User: How can a small binder grip a largely helical surface where oily side chains lie among polar and positively charged ones? My target is an MLLE-like domain-containing protein from Triticeae, possibly just one domain of it, and my binder is a nanobody.

Target: MLQDVNSQLNNVTQYVGTMAASLSASMAQEASQEDPQQKSKEKAISELARLSFTGSEIVEAATVFAKAPNQMNMMLALPENLRREYVLKMLSDEKKKHG

Starting nanobody: EVQLLESGGGEVQPGGSLRLSCAASGFTFSGDVLSWYRQAPGKQREWVSTINSGGDALYAESVKGRFTISRDNAKNTLYLQMSSLRAEDTAVYYCARGYFDEDSDDGDWVRVWGQGTLVTVKP

Here is the predicted structure of the unmutated complex.
Amino acid sequence: MLQDVNSQLNNVTQYVGTMAASLSASMAQEASQEDPQQKSKEKAISELARLSFTGSEIVEAATVFAKAPNQMNMMLALPENLRREYVLKMLSDEKKKHG
Amino acid sequence: EVQLLESGGGEVQPGGSLRLSCAASGFTFSGDVLSWYRQAPGKQREWVSTINSGGDALYAESVKGRFTISRDNAKNTLYLQMSSLRAEDTAVYYCARGYFDEDSDDGDWVRVWGQGTLVTVKP
């Protein structure tokens, strides 16, 4: 059971890593040389994976963070044990806004 | 030189109210995430509430509905309005500023603490 979870986590991490790399490259091109939030974005994506969000949830959260960096900063400022709950609420609220 | 200074603590009876203030110097509140924490004697520091630059606020379950966090960027001041106070709210209350330290090579999320203000709720 733990081995199956670790295997699934590795697969999700690889898919997320590939998608995140593509998104990061696109954003870096538009932001020119140094994006002051680049390290913050990398930490946020890593934290989402560490918190066991699905690949779909990570992409959705990253999209919200790109549009609203305050939400990313809020998640990172919270105690570690509250971050998963915050992201779930954030995604739920985003759904209500856009129907 | 960044400083956070809490005030407004004191002794209050159960059910009473207090308003805590946290004045900042050495920087201007803008995109910062601001928080209140508390530490009761012999316990670890506990998160109370957080507010972002857009005014979105979160509260620990134990204080939800009784405490209200707010910020006044023009006065560089963070507030915590406490009502319906209980004995378990007795603690030293700290304000905290969270920001990303871009000068760090590894890029770290940094939290700066104030000195604390004591709130005592007595029977």
């Amino acid at each position: 059971m733990l081995q199956d979870v670790n295997s699934q986590l590795n697969n999700v991490t690889q898919y997320v890593g590939t998608m995140a790399a593509s998104l990061s490259a696109s954003m870096a091109q538009e932001a020119s040389q140094e994006d002051p939030q680049q390290k913050s974005k990398e930490k946020a994506i890593s934290e989402l994976a560490r918190l066991s969000f699905t690949g779909s949830e990570i992409v959705e959260a990253a999209t919200v963070f790109a549009k609203a960096p305050n939400q990313m900063n809020m998640m990172l400022a919270l105690p570690e044990n509250l971050r998963r709950e915050y992201v779930l609420k954030m995604l739920s609220d985003e759904k209500k806004k856009h129907g | 030189e960044v400083q956070l200074l809490e005030s407004g603590g004191g002794e209050v009876q159960p059910g009473g109210s207090l308003r805590l203030s946290c004045a900042a110097s050495g920087f201007t509140f803008s995109g910062d995430v601001l928080s209140w924490y508390r530490q009761a004697p012999g316990k670890q520091r506990e998160w109370v509430s957080t507010i972002n630059s857009g005014g979105d606020a979160l509260y620990a379950e134990s204080v939800k509905g009784r405490f209200t966090i707010s910020r006044d960027n023009a006065k560089n001041t963070l507030y915590l309005q406490m009502s319906s106070l209980r004995a378990e709210d007795t603690a030293v209350y700290y304000c905290a500023r969270g920001y990303f330290d871009e000068d760090s090579d590894d890029g770290d999320w940094v939290r700066v603490w104030g000195q604390g203000t004591l709130v005592t709720v007595k029977p």

Expert: In general, it has to bury nonpolar surface while offering partners to the polar groups it shields from water. Every structure and binding effect here is computed rather than measured. Numbering runs sequentially along each chain and follows no antibody scheme.

User: The first trial is W109Y in the binder's CDR3 loop. The starting design has no reliable placement on the target, so Trp109 has no assignable contacts. Can this mutation be regarded as beneficial?

Expert: No, it is predicted to be detrimental. The variant also lacks a reliable placement, so contacts cannot explain why. The starting design remains the running best.

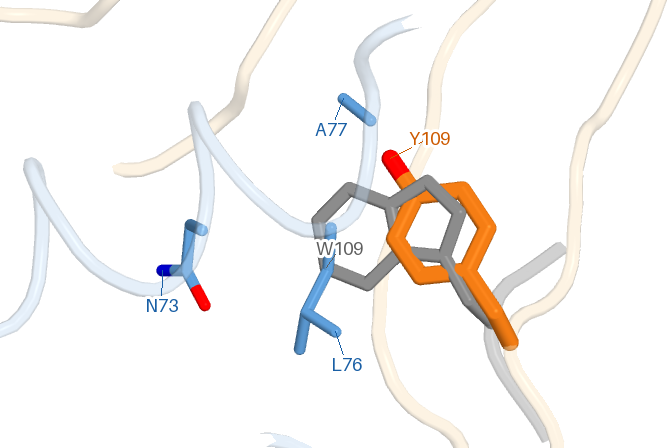
W109Y, with the old side chain in gray, the new in orange, and target residues Asn73, Leu76 and Ala77 in blue. Throughout, dashed lines are the polar contacts of just the one model drawn; the text goes by what most predictions agree on, which may be fewer bonds.

User: Gly98, also in CDR3, likewise has no defined partners. Does G98F make this a better binder?

Expert: Yes, a far better one by prediction. The binder now settles into place, with Phe98 against the target's Leu76 and Ala77. The ring probably supplies a hydrophobic anchor where glycine has no side chain. G98F joins the running best.

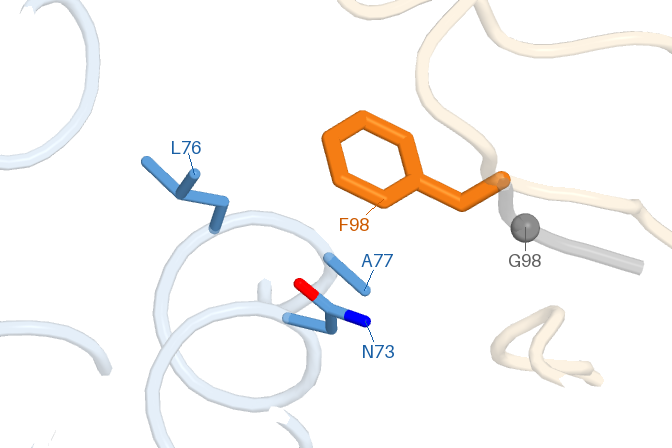
G98F beside target residues Asn73, Leu76 and Ala77.

User: In that design, Leu58 in CDR2 meets the target's Met74, Leu78 and Tyr86, and Trp109 meets its Ser40, Lys43, Asn73 and Leu76. Arg111 in CDR3 hydrogen-bonds to the target's Ala77 backbone, near its Arg83. Should L58D with W109F and R111M be avoided?

Expert: Yes, predicted binding drops sharply, and no dependable complex emerges. Putting charged aspartate on an oily patch is a plausible cause, though the mutations cannot be judged separately.

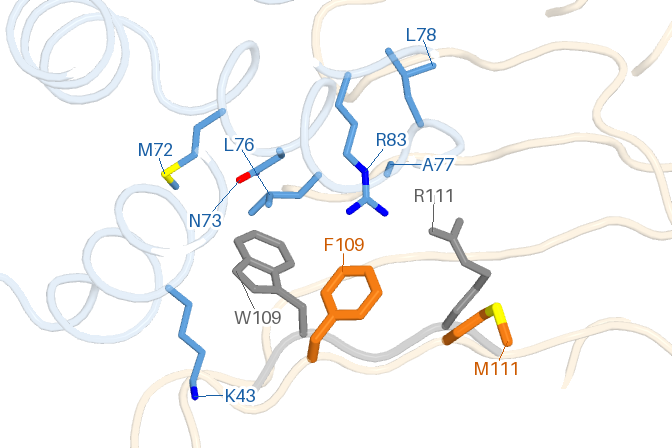
W109F and R111M overlaid on the earlier pose, near target residues Lys43, Asn73, Leu76, Ala77 and Arg83.

User: Gly107 in CDR3 only grazes the target's Lys39 and Lys43, while Trp109 has the contacts just listed. Describe the change in predicted affinity from G107A with W109Y.

Expert: Predicted affinity rises, and both mutations enter the running best. Ala107 remains peripheral. Tyr109 keeps contact with the target's Ser40, Lys43 and Leu76 and hydrogen-bonds to its Asn73. That bond may explain the gain, although alanine could also stiffen the loop. W109Y alone is unfavorable in the starting design, so any benefit seems to depend on Phe98, Ala107 or both.

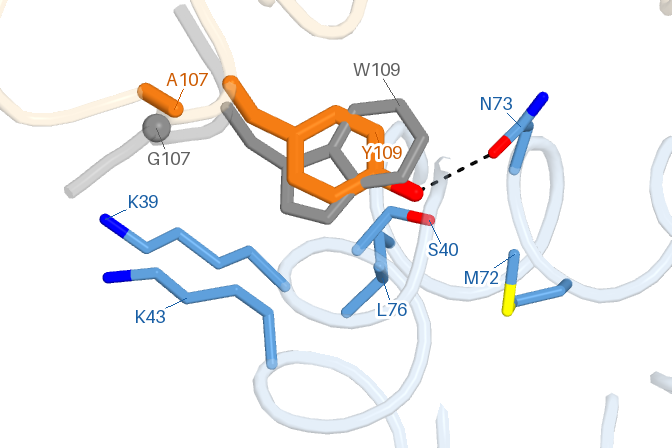
G107A and W109Y with target residues Lys39, Ser40, Lys43, Asn73 and Leu76.

User: Thr50 in CDR2 rests against the target's Met74 and Leu78. Would the binder bind better or worse after T50L plus Y109Q, which replaces that hydrogen-bonding tyrosine?

Expert: Much worse, the prediction suggests, with no settled binding position. Glutamine is polar but lacks the ring's broad surface, and leucine may crowd position 50.

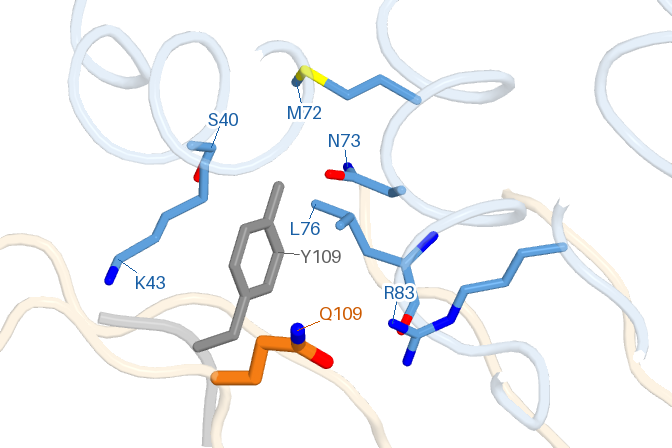
Y109Q among target residues Ser40, Lys43, Asn73 and Leu76.

User: Asp108 in CDR3 forms a salt bridge with the target's Lys43, and Arg111 bonds to its Ala77 backbone. Can you tell me whether D108R with R111N damages the interface?

Expert: Yes, predicted binding suffers greatly. Neither new residue keeps a consistent contact. Reversing the charge beside a lysine probably turns attraction into repulsion, and asparagine may be too short to reach the backbone.

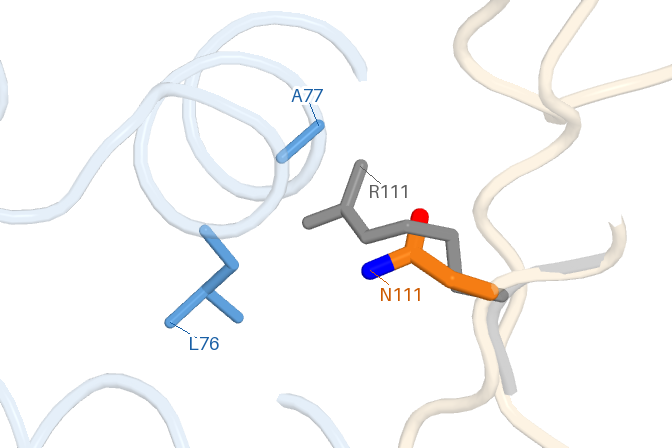
R111N with target residues Leu76 and Ala77.

User: Leu58 covers the target's Met74, Leu78 and Tyr86, and Phe100 in CDR3 lies against its Lys39 and Ser40. Can L58P with F100L be considered beneficial?

Expert: No, the pair is predicted to be detrimental. Pro58 loses the target's Tyr86, and Leu100 only brushes its Pro36 and Ser40. The binder's Val33 and Thr50 also lose contact with target Met74 and Leu78, respectively. Looser packing apparently outweighs a new hydrogen bond from binder Asp56 to target Tyr86 and the separation of Arg111 from target Arg83.

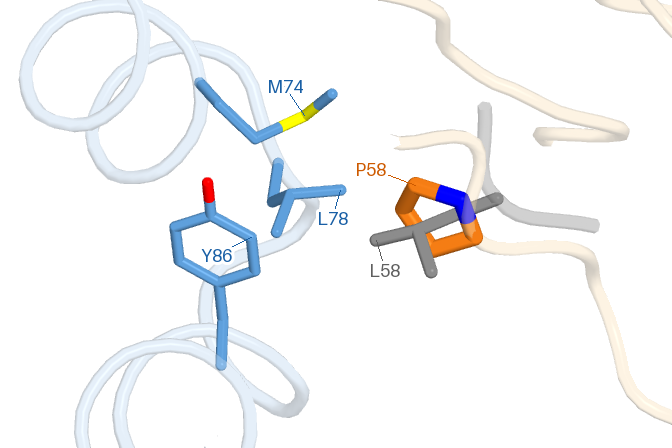
L58P beside target residues Met74, Leu78 and Tyr86.

User: Does F100W alone, changing the ring beside the target's Lys39 and Ser40, make a better binder?

Expert: No, a far worse one in the prediction. Trp100 keeps both partners and adds the target's Lys43, so the contacts do not explain the loss.

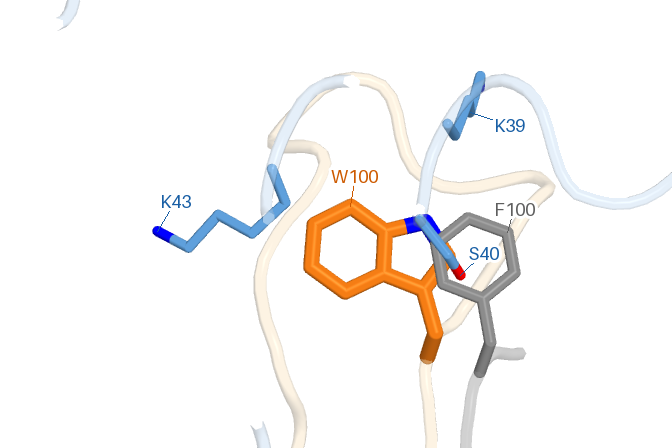
F100W with target residues Lys39, Ser40 and Lys43.

User: Thr50 touches the target's Met74 and Leu78, Phe98 its Leu76 and Ala77, and Phe100 its Lys39 and Ser40. Should the combination of T50L, F98M and F100I be avoided?

Expert: Yes, computed binding drops steeply, and the binder's placement becomes uncertain. Losing both flat rings may spoil the fit despite the hydrophobic replacements, but Leu50 could contribute too.

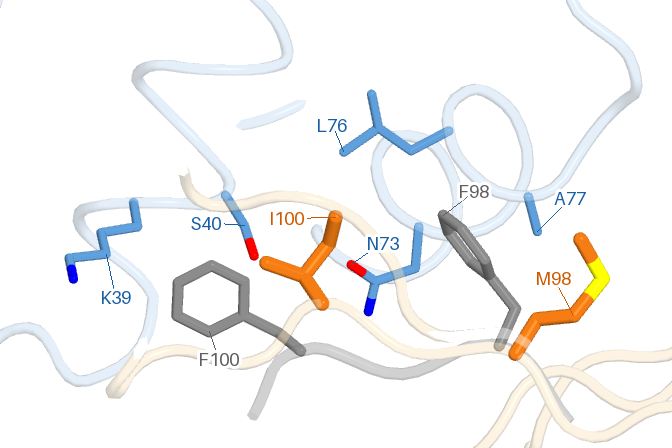
F98M and F100I with target residues Lys39, Ser40, Leu76 and Ala77.

User: Asp56 in CDR2 skims the target's Met74, while Tyr109 spans its Ser40, Lys43, Asn73 and Leu76. How does predicted affinity change with D56S and Y109V?

Expert: It falls a long way, leaving no trustworthy arrangement of the two proteins. Valine has neither tyrosine's reach nor its hydroxyl, making it the likelier cause, though this trial does not isolate it.

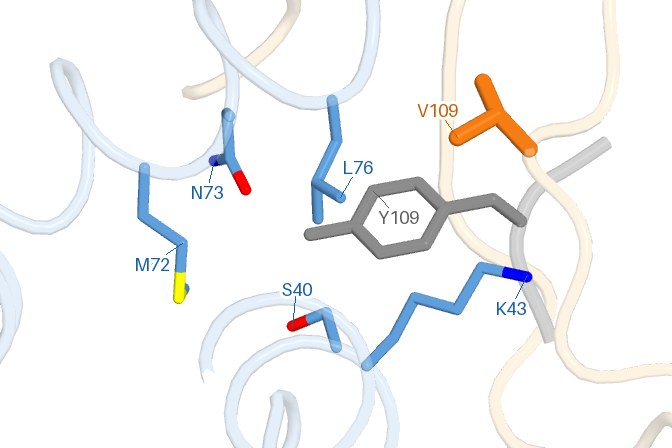
Y109V among target residues Ser40, Lys43, Asn73 and Leu76.

User: Phe100 contacts the target's Lys39 and Ser40, Ala107 grazes its Lys39 and Lys43, and Arg111 bonds to its Ala77. Would binding be better or worse after F100Y, A107W and R111Y?

Expert: Neither, it is expected to be similar, and the running best stands. Tyr100 hydrogen-bonds to the backbone of the target's Pro36 and Ser40, and Trp107 lies against its Asp35, Pro36 and Lys39. Tyr111 preserves the backbone bond without putting positive charge near target Arg83. Added contacts need not help, perhaps because burying polar groups costs them their bonds to water.

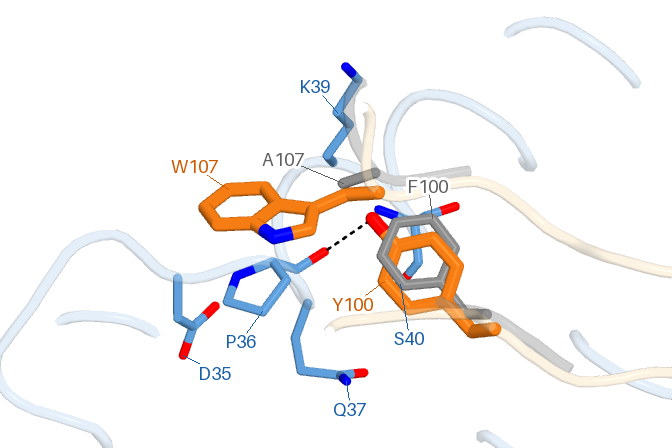
F100Y and A107W with target residues Asp35, Pro36, Lys39 and Ser40.

User: Phe98 sits against the target's Leu76 and Ala77. Can you tell me whether F98V damages the interface?

Expert: Yes, modelled binding suffers badly. Val98 touches the target's Ala77 but loses its Leu76. Binder Tyr37 gains contact with target Pro79, while Thr50 loses target Leu78. Hydrophobicity alone seems insufficient at position 98 without the ring's reach and shape.

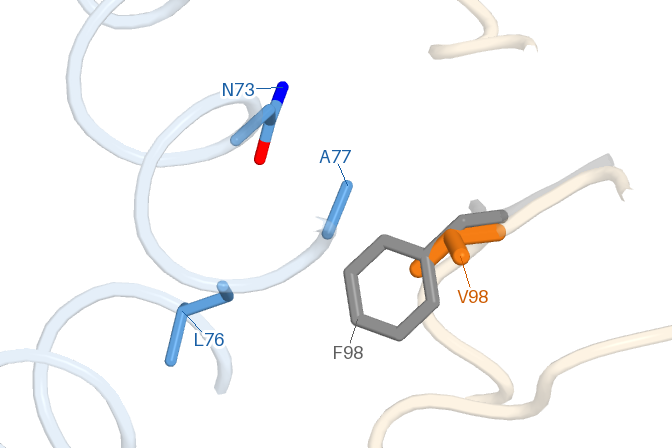
F98V beside target residues Asn73, Leu76 and Ala77.

User: Thr50 meets the target's Met74 and Leu78, while Phe98 and Tyr109 share its Leu76. Can T50Y, F98W and Y109S together be regarded as beneficial?

Expert: No, they are predicted to be strongly detrimental, with no clear docking position. Larger residues at 50 and 98 may crowd the interface, while serine may leave a gap at 109.

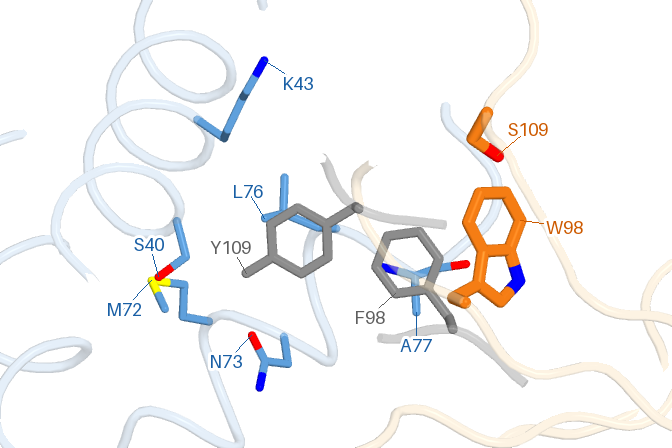
F98W and Y109S overlaid on the earlier pose, with target residues Lys43, Asn73, Leu76 and Ala77.

User: Does Y109A alone, replacing the side chain that meets the target's Ser40, Lys43, Asn73 and Leu76, make a better binder?

Expert: No, a much worse one by prediction. Ala109 has no lasting contact, the salt bridge from Asp108 to target Lys43 disappears, and Arg111 no longer sits near target Arg83. This isolates the tyrosine's importance and suggests that it also positions the surrounding loop.

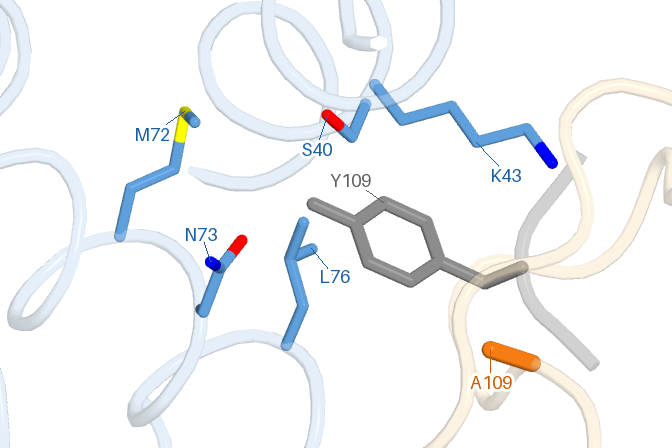
Y109A among target residues Ser40, Lys43, Asn73 and Leu76.

User: In CDR2, Asn52 rests on the target's Met74 and Gly54 grazes its Asn70. Glu102 in CDR3 brushes target Gln37. Should N52D with G54Q and E102D be avoided?

Expert: No, the set boosts predicted binding and joins the running best. Asp52 keeps the target's Met74 and hydrogen-bonds to its Asn70, which Gln54 now lies against. Asp102 only skims target Pro36. A carboxylate is a good acceptor for asparagine's amide hydrogens, so the CDR2 pair plausibly explains the gain, though no single mutation can be credited.

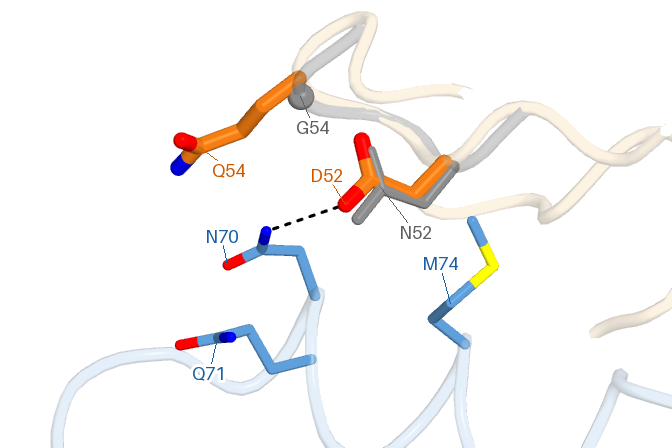
N52D and G54Q with target residues Asn70, Gln71 and Met74.

User: Phe98 covers the target's Leu76 and Ala77, and Tyr109 links its Ser40 and Lys43 with Asn73 and Leu76. Describe the change in predicted affinity from F98I with Y109Q.

Expert: Predicted affinity falls sharply. Ile98 retains only the target's Ala77. Gln109 touches target Leu76 and bonds to its backbone but loses tyrosine's other partners. Asp102 gains packing against target Lys39, while Asp108 loses it against target Lys43. The smaller side chains probably cannot span the surface that the rings cover.

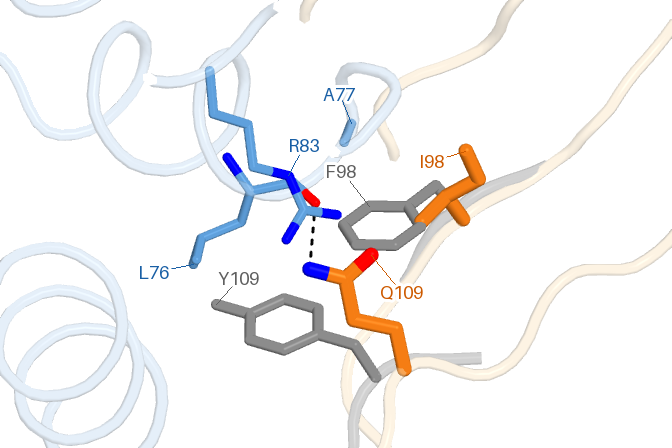
F98I and Y109Q, with the earlier binder overlaid on the new pose, near target residues Leu76, Ala77 and Arg83.

User: Gly31 in CDR1 makes glancing contact with the target's Asn73. Would binding be better or worse after G31S?

Expert: Neither, it is predicted to be similar. Ser31 touches the same residue just as lightly, as might suit a position at the rim. The mutation is not carried forward.

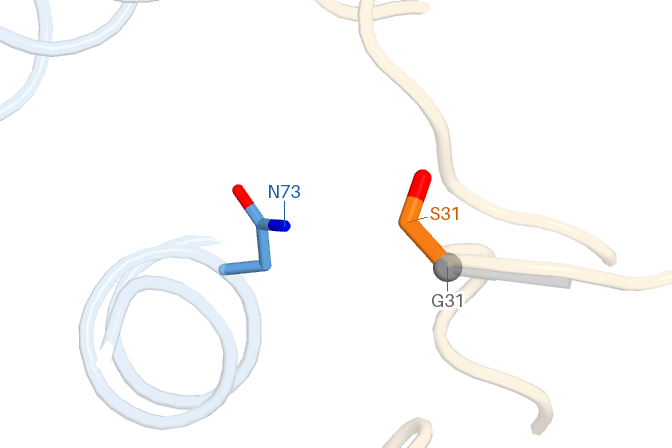
G31S beside target residue Asn73.

User: Leu58 meets the target's Met74, Leu78 and Tyr86, Phe100 meets its Lys39 and Ser40, and Tyr109 bonds to its Asn73. Can you tell me whether L58G, F100Q and Y109F together damage the interface?

Expert: Yes, predicted binding suffers heavily, and no convincing complex remains. The set removes a hydrophobic side chain, an aromatic ring and a hydrogen-bonding hydroxyl, any of which could matter.

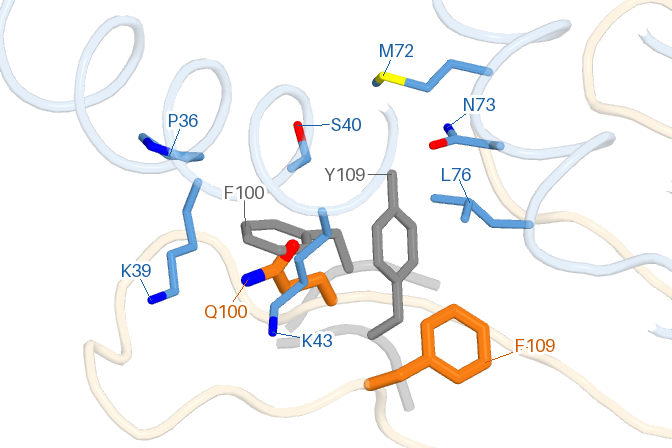
F100Q and Y109F overlaid on the earlier pose, with target residues Lys39, Ser40, Lys43, Asn73 and Leu76.

User: Which design is best overall?

Expert: The one carrying N52D, G54Q, G98F, E102D, G107A and W109Y. It is predicted to bind far better than the start, with a confidently modelled interface.

Final nanobody: EVQLLESGGGEVQPGGSLRLSCAASGFTFSGDVLSWYRQAPGKQREWVSTIDSQGDALYAESVKGRFTISRDNAKNTLYLQMSSLRAEDTAVYYCARFYFDDDSDDADYVRVWGQGTLVTVKP

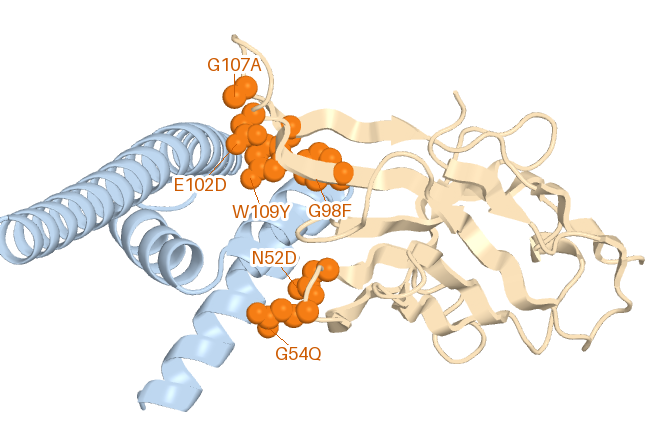
The final complex, with the target in pale blue, the binder in pale orange and side chains that differ from the start as orange spheres.

User: What does this target want from a binder?

Expert: The predictions favor well-fitted aromatic rings in CDR3: Phe98 on the target's Leu76 and Ala77, Tyr109 spanning its Ser40, Lys43 and Leu76 while bonding to Asn73, and Phe100 beside its Lys39 and Ser40. Single mutations support each choice, though tyrosine at 100 is tolerated in one combination.

With less direct evidence, they favor covering the target's hydrophobic patch around Met74 and Leu78 with the binder's Val33, framework Trp47, Thr50 and Leu58. Polar partners complete the interface: Asp52 and Gln54 for target Asn70, acidic Asp108 for target Lys43, and a hydrogen-bonding residue at 111 for the target's Ala77 backbone.

They disfavor small or branched aliphatic residues at 98, loss of the ring at 109, and tryptophan at 100. Combinations that enlarge Thr50, replace Leu58 with aspartate, proline or glycine, or put positive charge at 108 are also predicted to weaken binding.